The starting design is a 123-residue nanobody that sits against a largely helical patch of a DUF6471 domain-containing protein from Betaproteobacteria.

Target sequence: MVAVRRDWNIEARRLLKREMASAGVGYEELSAALLLQGLNLSPKVLANKVNRGTFTLAFFMQCMAILKVGQVRLA

Starting nanobody: QVQLQESGGGLVQAGGSLRLTCALSERNVIVPMEGWFRQPPGKEREFVASLEIADGITHYTDSVKGRFTISRDNAENTLYLQMNSLKTEDTAVYYCAALGRFRVPGSKWTLYWGQGTQVTVSS

The two are predicted to dock like this:
Amino acid sequence: MVAVRRDWNIEARRLLKREMASAGVGYEELSAALLLQGLNLSPKVLANKVNRGTFTLAFFMQCMAILKVGQVRLA
Amino acid sequence: QVQLQESGGGLVQAGGSLRLTCALSERNVIVPMEGWFRQPPGKEREFVASLEIADGITHYTDSVKGRFTISRDNAENTLYLQMNSLKTEDTAVYYCAALGRFRVPGSKWTLYWGQGTQVTVSS
Repeated sequence: MVAVRRDWNIEARRLLKREMASAGVGYEELSAALLLQGLNLSPKVLANKVNRGTFTLAFFMQCMAILKVGQVRLA
Repeated sequence: QVQLQESGGGLVQAGGSLRLTCALSERNVIVPMEGWFRQPPGKEREFVASLEIADGITHYTDSVKGRFTISRDNAENTLYLQMNSLKTEDTAVYYCAALGRFRVPGSKWTLYWGQGTQVTVSS
């Protein structure tokens, strides 16, 4: 039997995408909001950054603030 | 519709002050964030400052911190940028921007722009 191994980059990606989906916010919308906070990421560059799952906690927290998420369930 | 009209630009000596005004005209639109951008001569448009409407949280690019103040009059639906201690590098066309969404199902957040107002700082 092959054991299931967690890839924490995939888990980070899933978490951020889950919160985006729950808020009904796509990459174009998130990109526009980040721009108003001084972070210039095109929707394509932003999507690549999210999909890699290697973004910083600070970036994640900035996204959660934009999405108005005060708590994030990790499980 | 979301319409933004900037005013208050002009010619000013270095060290002087200007106050930019953005009149927002919208109905049936939620606008959680508003801000100012600028386009210096021969350069791309760049972020200056923004305001989160509900919480009053402000963001500034480093080069304007301590000199520029973003503020809002909610009753008049008007956004301001107070620019003090102006420098020649502040010369640019200044744009008002708003992140907005119509109050209808399925609508998406969209970034709306004004037409711009010229600020020229002479030495």

Residues are numbered sequentially along each chain, not by an antibody scheme. All structures and binding effects described here are predicted by computation, and none has been measured at the bench.

The interface centres on target L36, which is surrounded by binder M33, F37, F47, S50 and L111. In CDR2, S50 hydrogen-bonds to the backbone of that leucine, while E52 engages target Q37 and K68. In CDR3, L99 rests on target A33, and K108 and W109 meet target E29. Each design is built from and compared with the best one so far, called the reference, which at first is the starting nanobody.

I30S/G100V changes a CDR1 and a CDR3 residue, neither in steady contact with the target. If it goes ahead, the reference is predicted to be outperformed as a binder. The new residues make no lasting contact either, but binder W109 gains packing against target V25 and I66. An indirect effect on loop shape is plausible, though neither edit can be credited alone. Both carry forward.

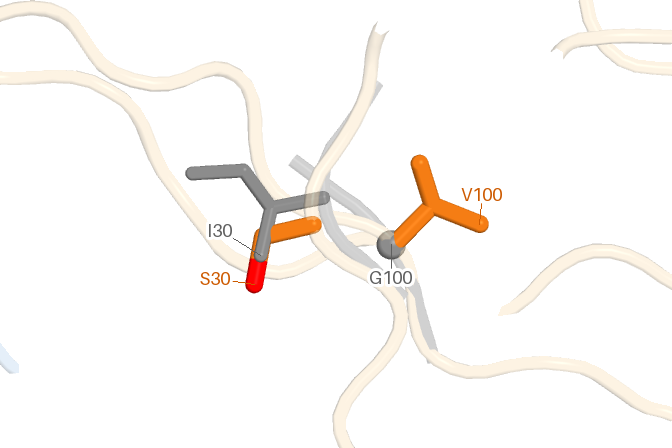
I30S/G100V, with old side chains in gray and new ones in orange; target residues, blue in these close-ups, are too distant to appear here. Each close-up shows one of several predicted models, with close polar atoms joined by dashes; a bond that most other predictions lack is treated as absent in the text.

M33L/G35M/R101F/W109H alters CDR1 and CDR3. Binder M33 lies against target L36 and Q37, G35 grazes L36, R101 has no stable contact, and W109 covers target V25, E29, A33 and I66. Binding-wise, the variant is predicted to be severely impaired, and it is dropped. It cannot be placed reliably on the target. Losing the broad tryptophan surface or crowding L36 could be responsible.

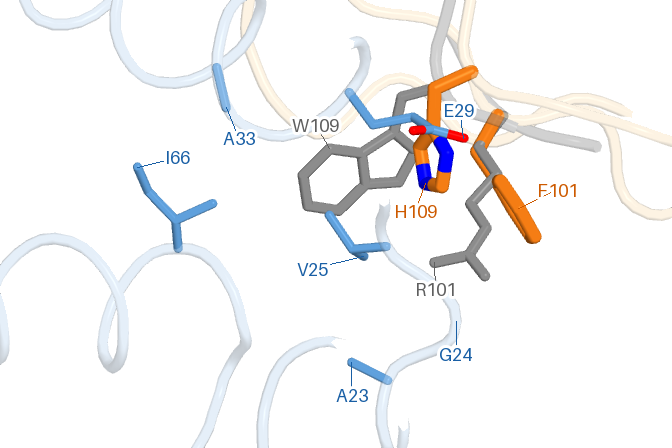
W109H and R101F, laid onto the reference's pose near target V25, E29, A33 and I66.

M33V/H59W replaces the methionine spanning target L36 and Q37, and the CDR2 histidine resting on Q37. With these edits, the binder is expected to hold the target more loosely, so the reference stays. V33 reaches only L36, while W59 still meets Q37. Binder S50 loses its packing on target L36, E52 its hydrogen bond to Q37, and W109 its contact with V25. Valine may be too short, or tryptophan may displace its neighbours.

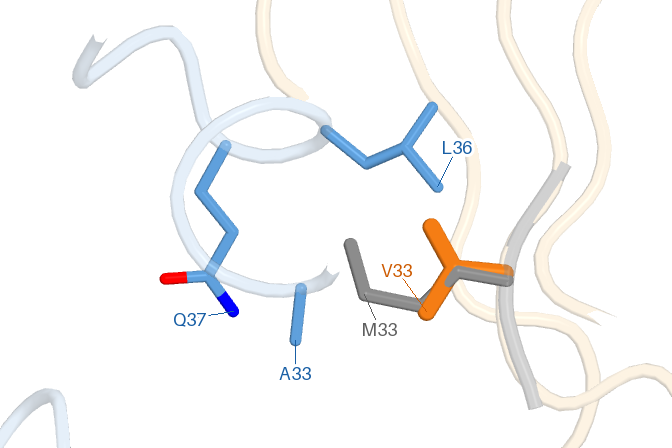
M33V beside target A33, L36 and Q37.

L99F/L111F enlarges two CDR3 leucines, the first touching target A33 and the second A32 and L36. In the model, this variant seems to bind far less strongly than the reference, and it is set aside. F99 now meets target I66, and F111 adds E29. A salt bridge from binder D55 to target K68 disappears, as do the contacts of binder K108 with E29 and W109 with V25. The rings probably shift how the nanobody sits.

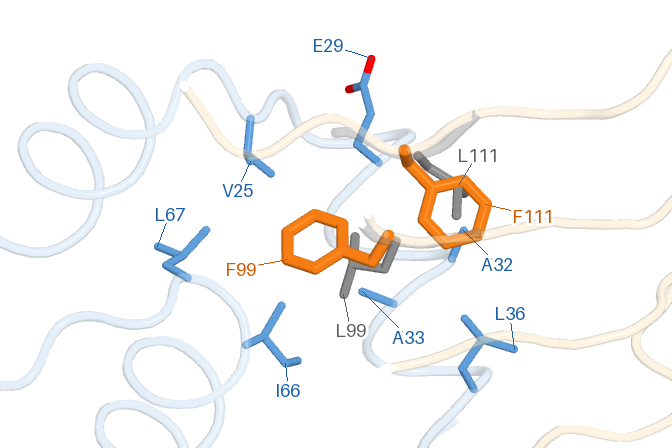
L99F/L111F, with the old binder laid onto the new pose, near target E29, A32, A33, L36 and I66.

P32I replaces a CDR1 proline that has no regular contact with the target. Relative to the reference, predicted binding improves, and the edit carries forward. The isoleucine also stays off the target, but binder L99 gains contact with target A32. Removing proline's backbone constraint next to binder M33 may let the loops settle more comfortably.

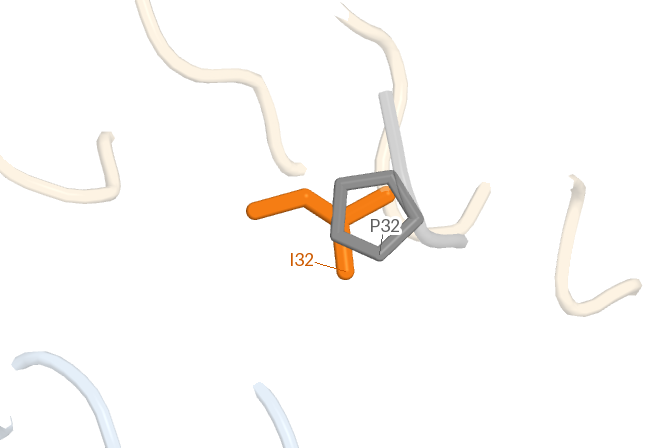
P32I, with no target residue near enough to be drawn.

E34A trims a CDR1 glutamate that only brushes target L36. The affinity prediction shows no real departure from the reference, which keeps E34. Alanine makes the same marginal contact, suggesting that the glutamate's charge and length contribute little here.

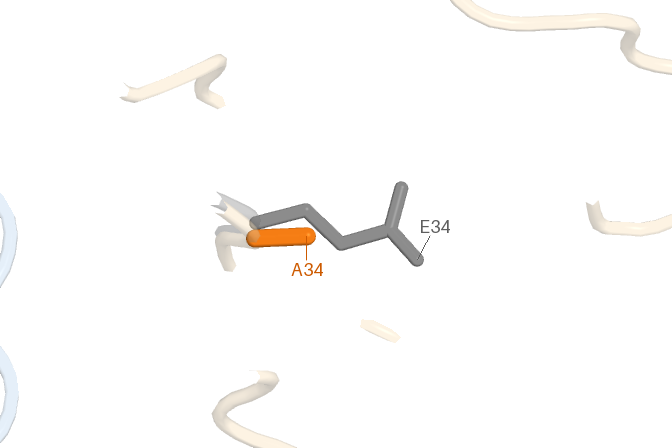
E34A, with no target residue within drawing range.

S50G/E52D/V104S/P105K edits CDR2 and CDR3. Binder S50 touches target L36 and hydrogen-bonds to its backbone, E52 bonds to target Q37 and pairs with K68, and V104 and P105 have no steady partners. With this set, the reference is predicted to be surpassed, and all four edits carry forward. G50 only skims L36, and D52 keeps the K68 salt bridge without the Q37 bond. Binder W109 also loses target A33. These losses do not explain the gain, although smaller CDR2 side chains might ease the fit.

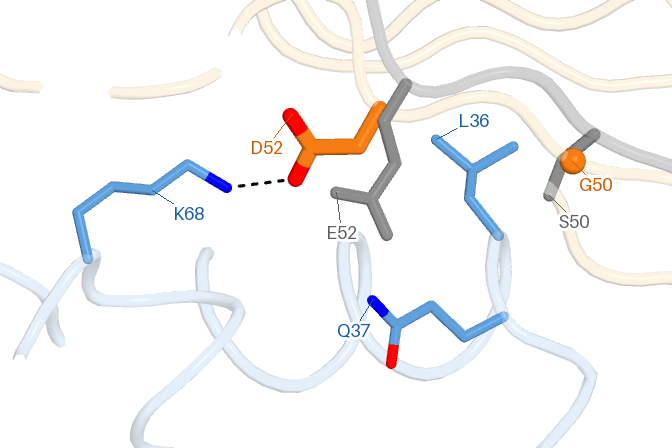
S50G and E52D near target L36, Q37 and K68.

S107T/L111N changes a CDR3 serine with no persistent contact and the leucine lying on target A32 and L36. In terms of computed binding, the variant is impaired, and it is not kept. T107 grazes target G24, and N111 retains only faint contact with A32 and L36. A polar amide is probably a poor substitute for leucine on this nonpolar surface, though the edits are not separated.

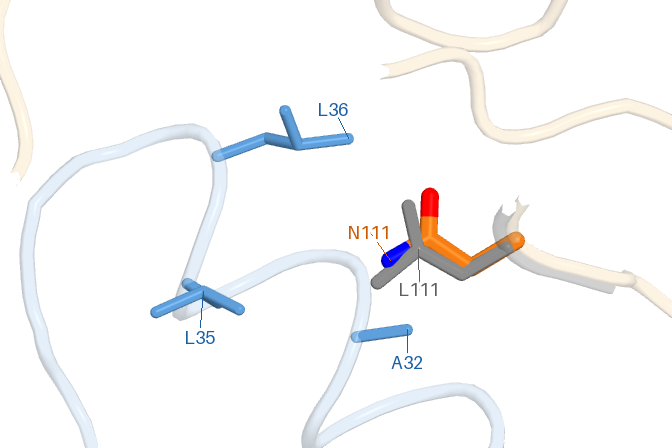
L111N beside target A32, L35 and L36.

L99W/W109K replaces the leucine that now covers target A32, A33 and L36, and the tryptophan on target V25, E29 and I66. Once these edits are made, the binder is predicted to bind more loosely, so the reference stands. W99 keeps the leucine's partners and adds E29. K109 hydrogen-bonds to E29 through its backbone but loses the tryptophan's packing, and it forms no salt bridge. That lost nonpolar contact is a likely cost, and W99 may contribute too.

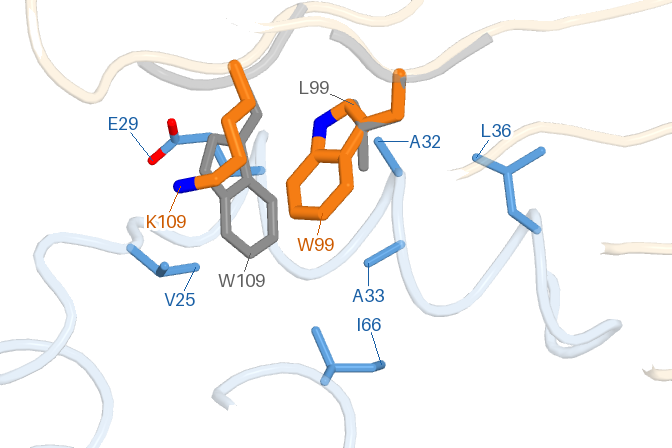
L99W/W109K among target V25, E29, A32, A33, L36 and I66.

I32Q/G50S/D52E/S104V puts glutamine in CDR1 and restores three starting residues. Binder I32 and S104 lack steady contacts, G50 skims target L36, and D52 pairs with target K68. The modelled variant appears to bind less strongly than the reference and is discarded. S50 regains its packing and hydrogen bond with L36, and E52 bonds to Q37 again while keeping K68. Such bonds may barely repay the cost of shedding water, or the loss may come from the edits outside the interface.

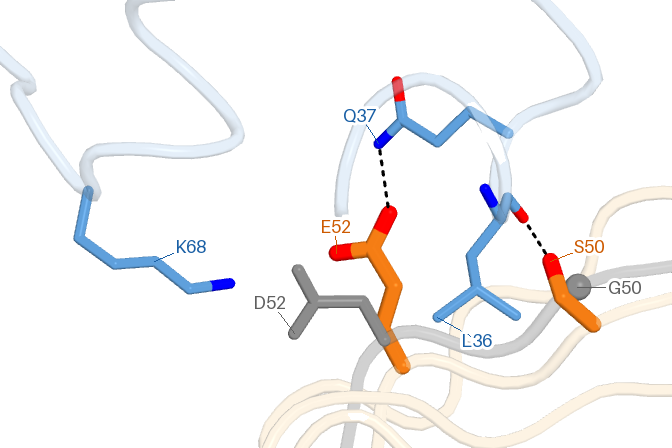
G50S and D52E near target L36, Q37 and K68.

M33W/D52E/D55E/L99Q changes the methionine on target A33, L36 and Q37, both aspartates paired with target K68, and the leucine on target A32, A33 and L36. Against the reference, predicted binding deteriorates sharply, and no edit is retained. The model finds no dependable binding arrangement. Extra bulk at binder position 33 and polarity at 99 could disrupt the nonpolar core, but the longer acids cannot be ruled out.

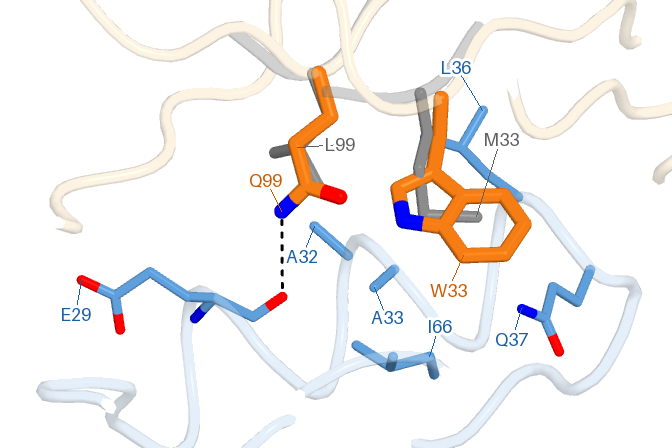
M33W and L99Q with target E29, A32, A33, L36, Q37 and I66.

H59Q swaps the CDR2 histidine resting on target Q37 for an amide. Predicted affinity is essentially level with the reference, so H59 stays. Glutamine lies against Q37 as well, which suggests that this contact does not need a ring.

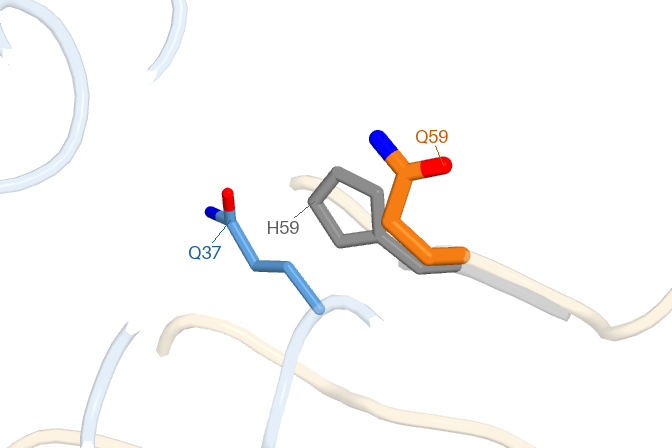
H59Q beside target Q37.

G35Y/H59F/A97L/L99Y enlarges four binder residues. G35 and A97 lightly touch target L36, H59 meets Q37, and L99 covers A32, A33 and L36. If these edits go ahead, the reference is expected to be the better binder by far, so it remains. No trustworthy placement emerges for the variant. Overfilling the space around target L36 is a reasonable guess, with no single edit identifiable as the cause.

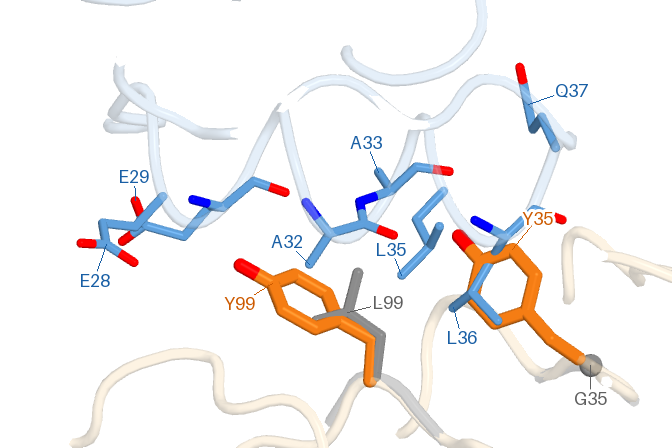
G35Y and L99Y, laid onto the reference's pose near target E29, A32, A33, L35, L36 and Q37.

L99F alone puts an aromatic ring in place of the leucine on target A32, A33 and L36. Its predicted binding is greatly impaired, and the leucine stays. F99 keeps those partners and adds target E29, so lost contacts are not the explanation. A flat, rigid ring probably fits this helix face less well than a branched side chain. Size alone seems insufficient, since the design with the larger W99 suffers less, albeit alongside another edit.

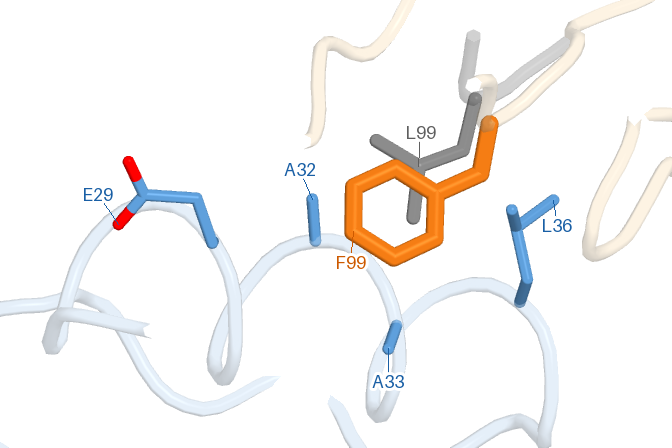
L99F against target E29, A32, A33 and L36.

E34L/H59T/S107R/L111N involves all three CDRs. Binder E34 brushes target L36, H59 rests on Q37, S107 has no stable partner, and L111 covers A32 and L36. With this set in place, the binder is computed to hold less tightly, and the reference is kept. L34 and T59 preserve the old contacts, R107 reaches target G24, and N111 trades its packing for a hydrogen bond to the backbone of target A32. Binder W109 gains target A33, while L99 loses L36. Thinner cover over L36 is a plausible cause, as in the other L111N design.

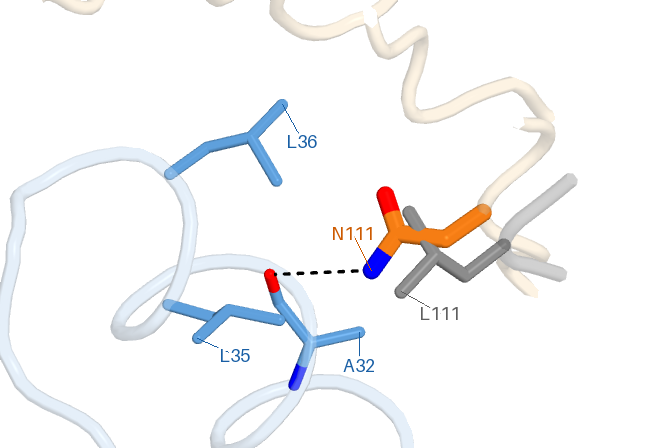
L111N near target A32, L35 and L36.

G50D adds an acidic side chain where the CDR2 glycine skims target L36. By prediction, the variant binds much less strongly than the reference, and it is dropped. D50 presses against target L36 and Q37, binder H59 loses Q37, and W109 gains target A33. The likely problem is a charge confined beside a leucine with no positive partner.

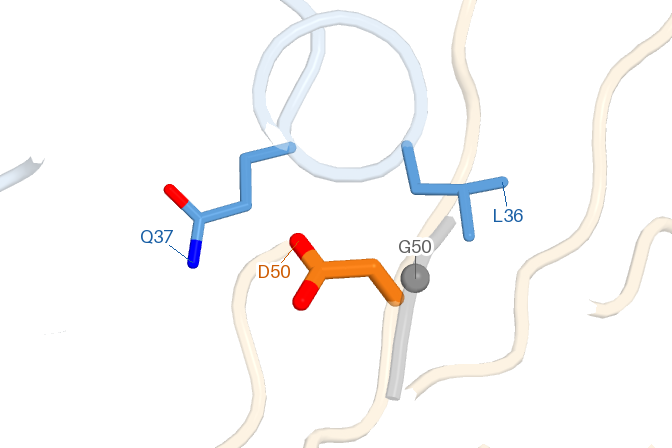
G50D beside target L36 and Q37.

H59S puts a small hydroxyl side chain in place of the histidine on target Q37. Relative to the reference, predicted binding persists about unchanged, and H59 is retained. Serine still contacts Q37, so this position appears to tolerate polar residues of different sizes.

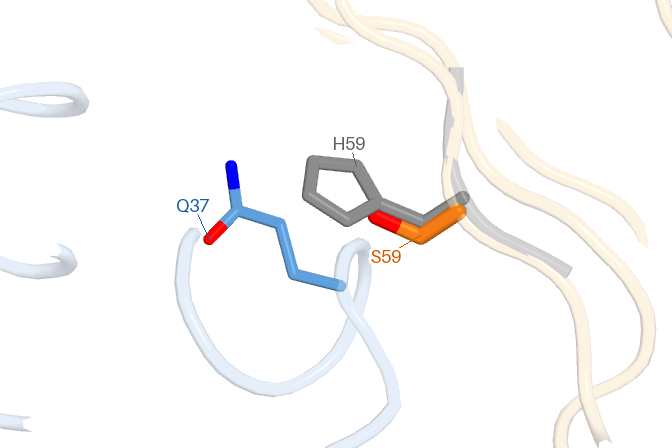
H59S beside target Q37.

The best design overall carries I30S/P32I/S50G/E52D/G100V/V104S/P105K. It is predicted to bind far better than the starting nanobody, and its interface is modelled with confidence.

Final sequence: QVQLQESGGGLVQAGGSLRLTCALSERNVSVIMEGWFRQPPGKEREFVAGLDIADGITHYTDSVKGRFTISRDNAENTLYLQMNSLKTEDTAVYYCAALVRFRSKGSKWTLYWGQGTQVTVSS

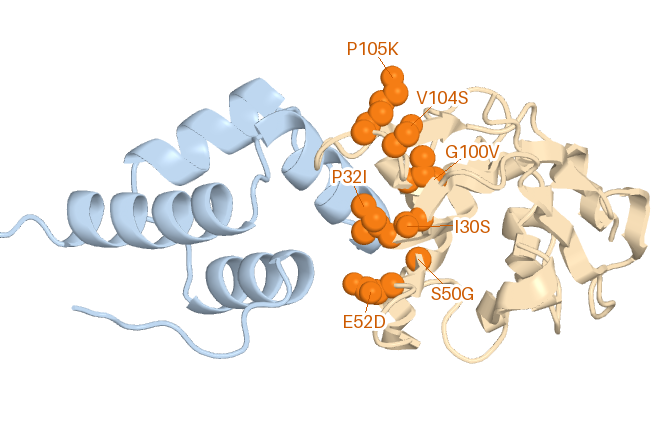
The whole final complex, with the target in pale blue, the binder in pale orange and side chains that differ from the start as orange spheres.

Against this target, the predictions favor a snug nonpolar cradle around target L36 and its neighbours A32, A33 and L35. Binder M33, L99 and L111 supply flexible or branched side chains, backed by the unedited framework aromatics F37, F47 and W113. Binder W109 extends the surface over target V25, E29 and I66. The case for leucine at 99 is the most direct, while the evidence for M33, W109 and L111 comes from combined edits.

Around that core, the favored design has glycine at binder position 50 and aspartates at 52 and 55 facing target K68. Position 59 accepts histidine, glutamine or serine, and position 34 accepts alanine. Loop residues off the interface also deserve attention, as P32I shows. The predictions argue against aspartate at 50 and phenylalanine at 99, and less directly against other aromatics at 99, bulk at 35, asparagine at 111 and replacement of M33 or W109. Added contacts and hydrogen bonds are not, on their own, a reliable sign of better predicted binding.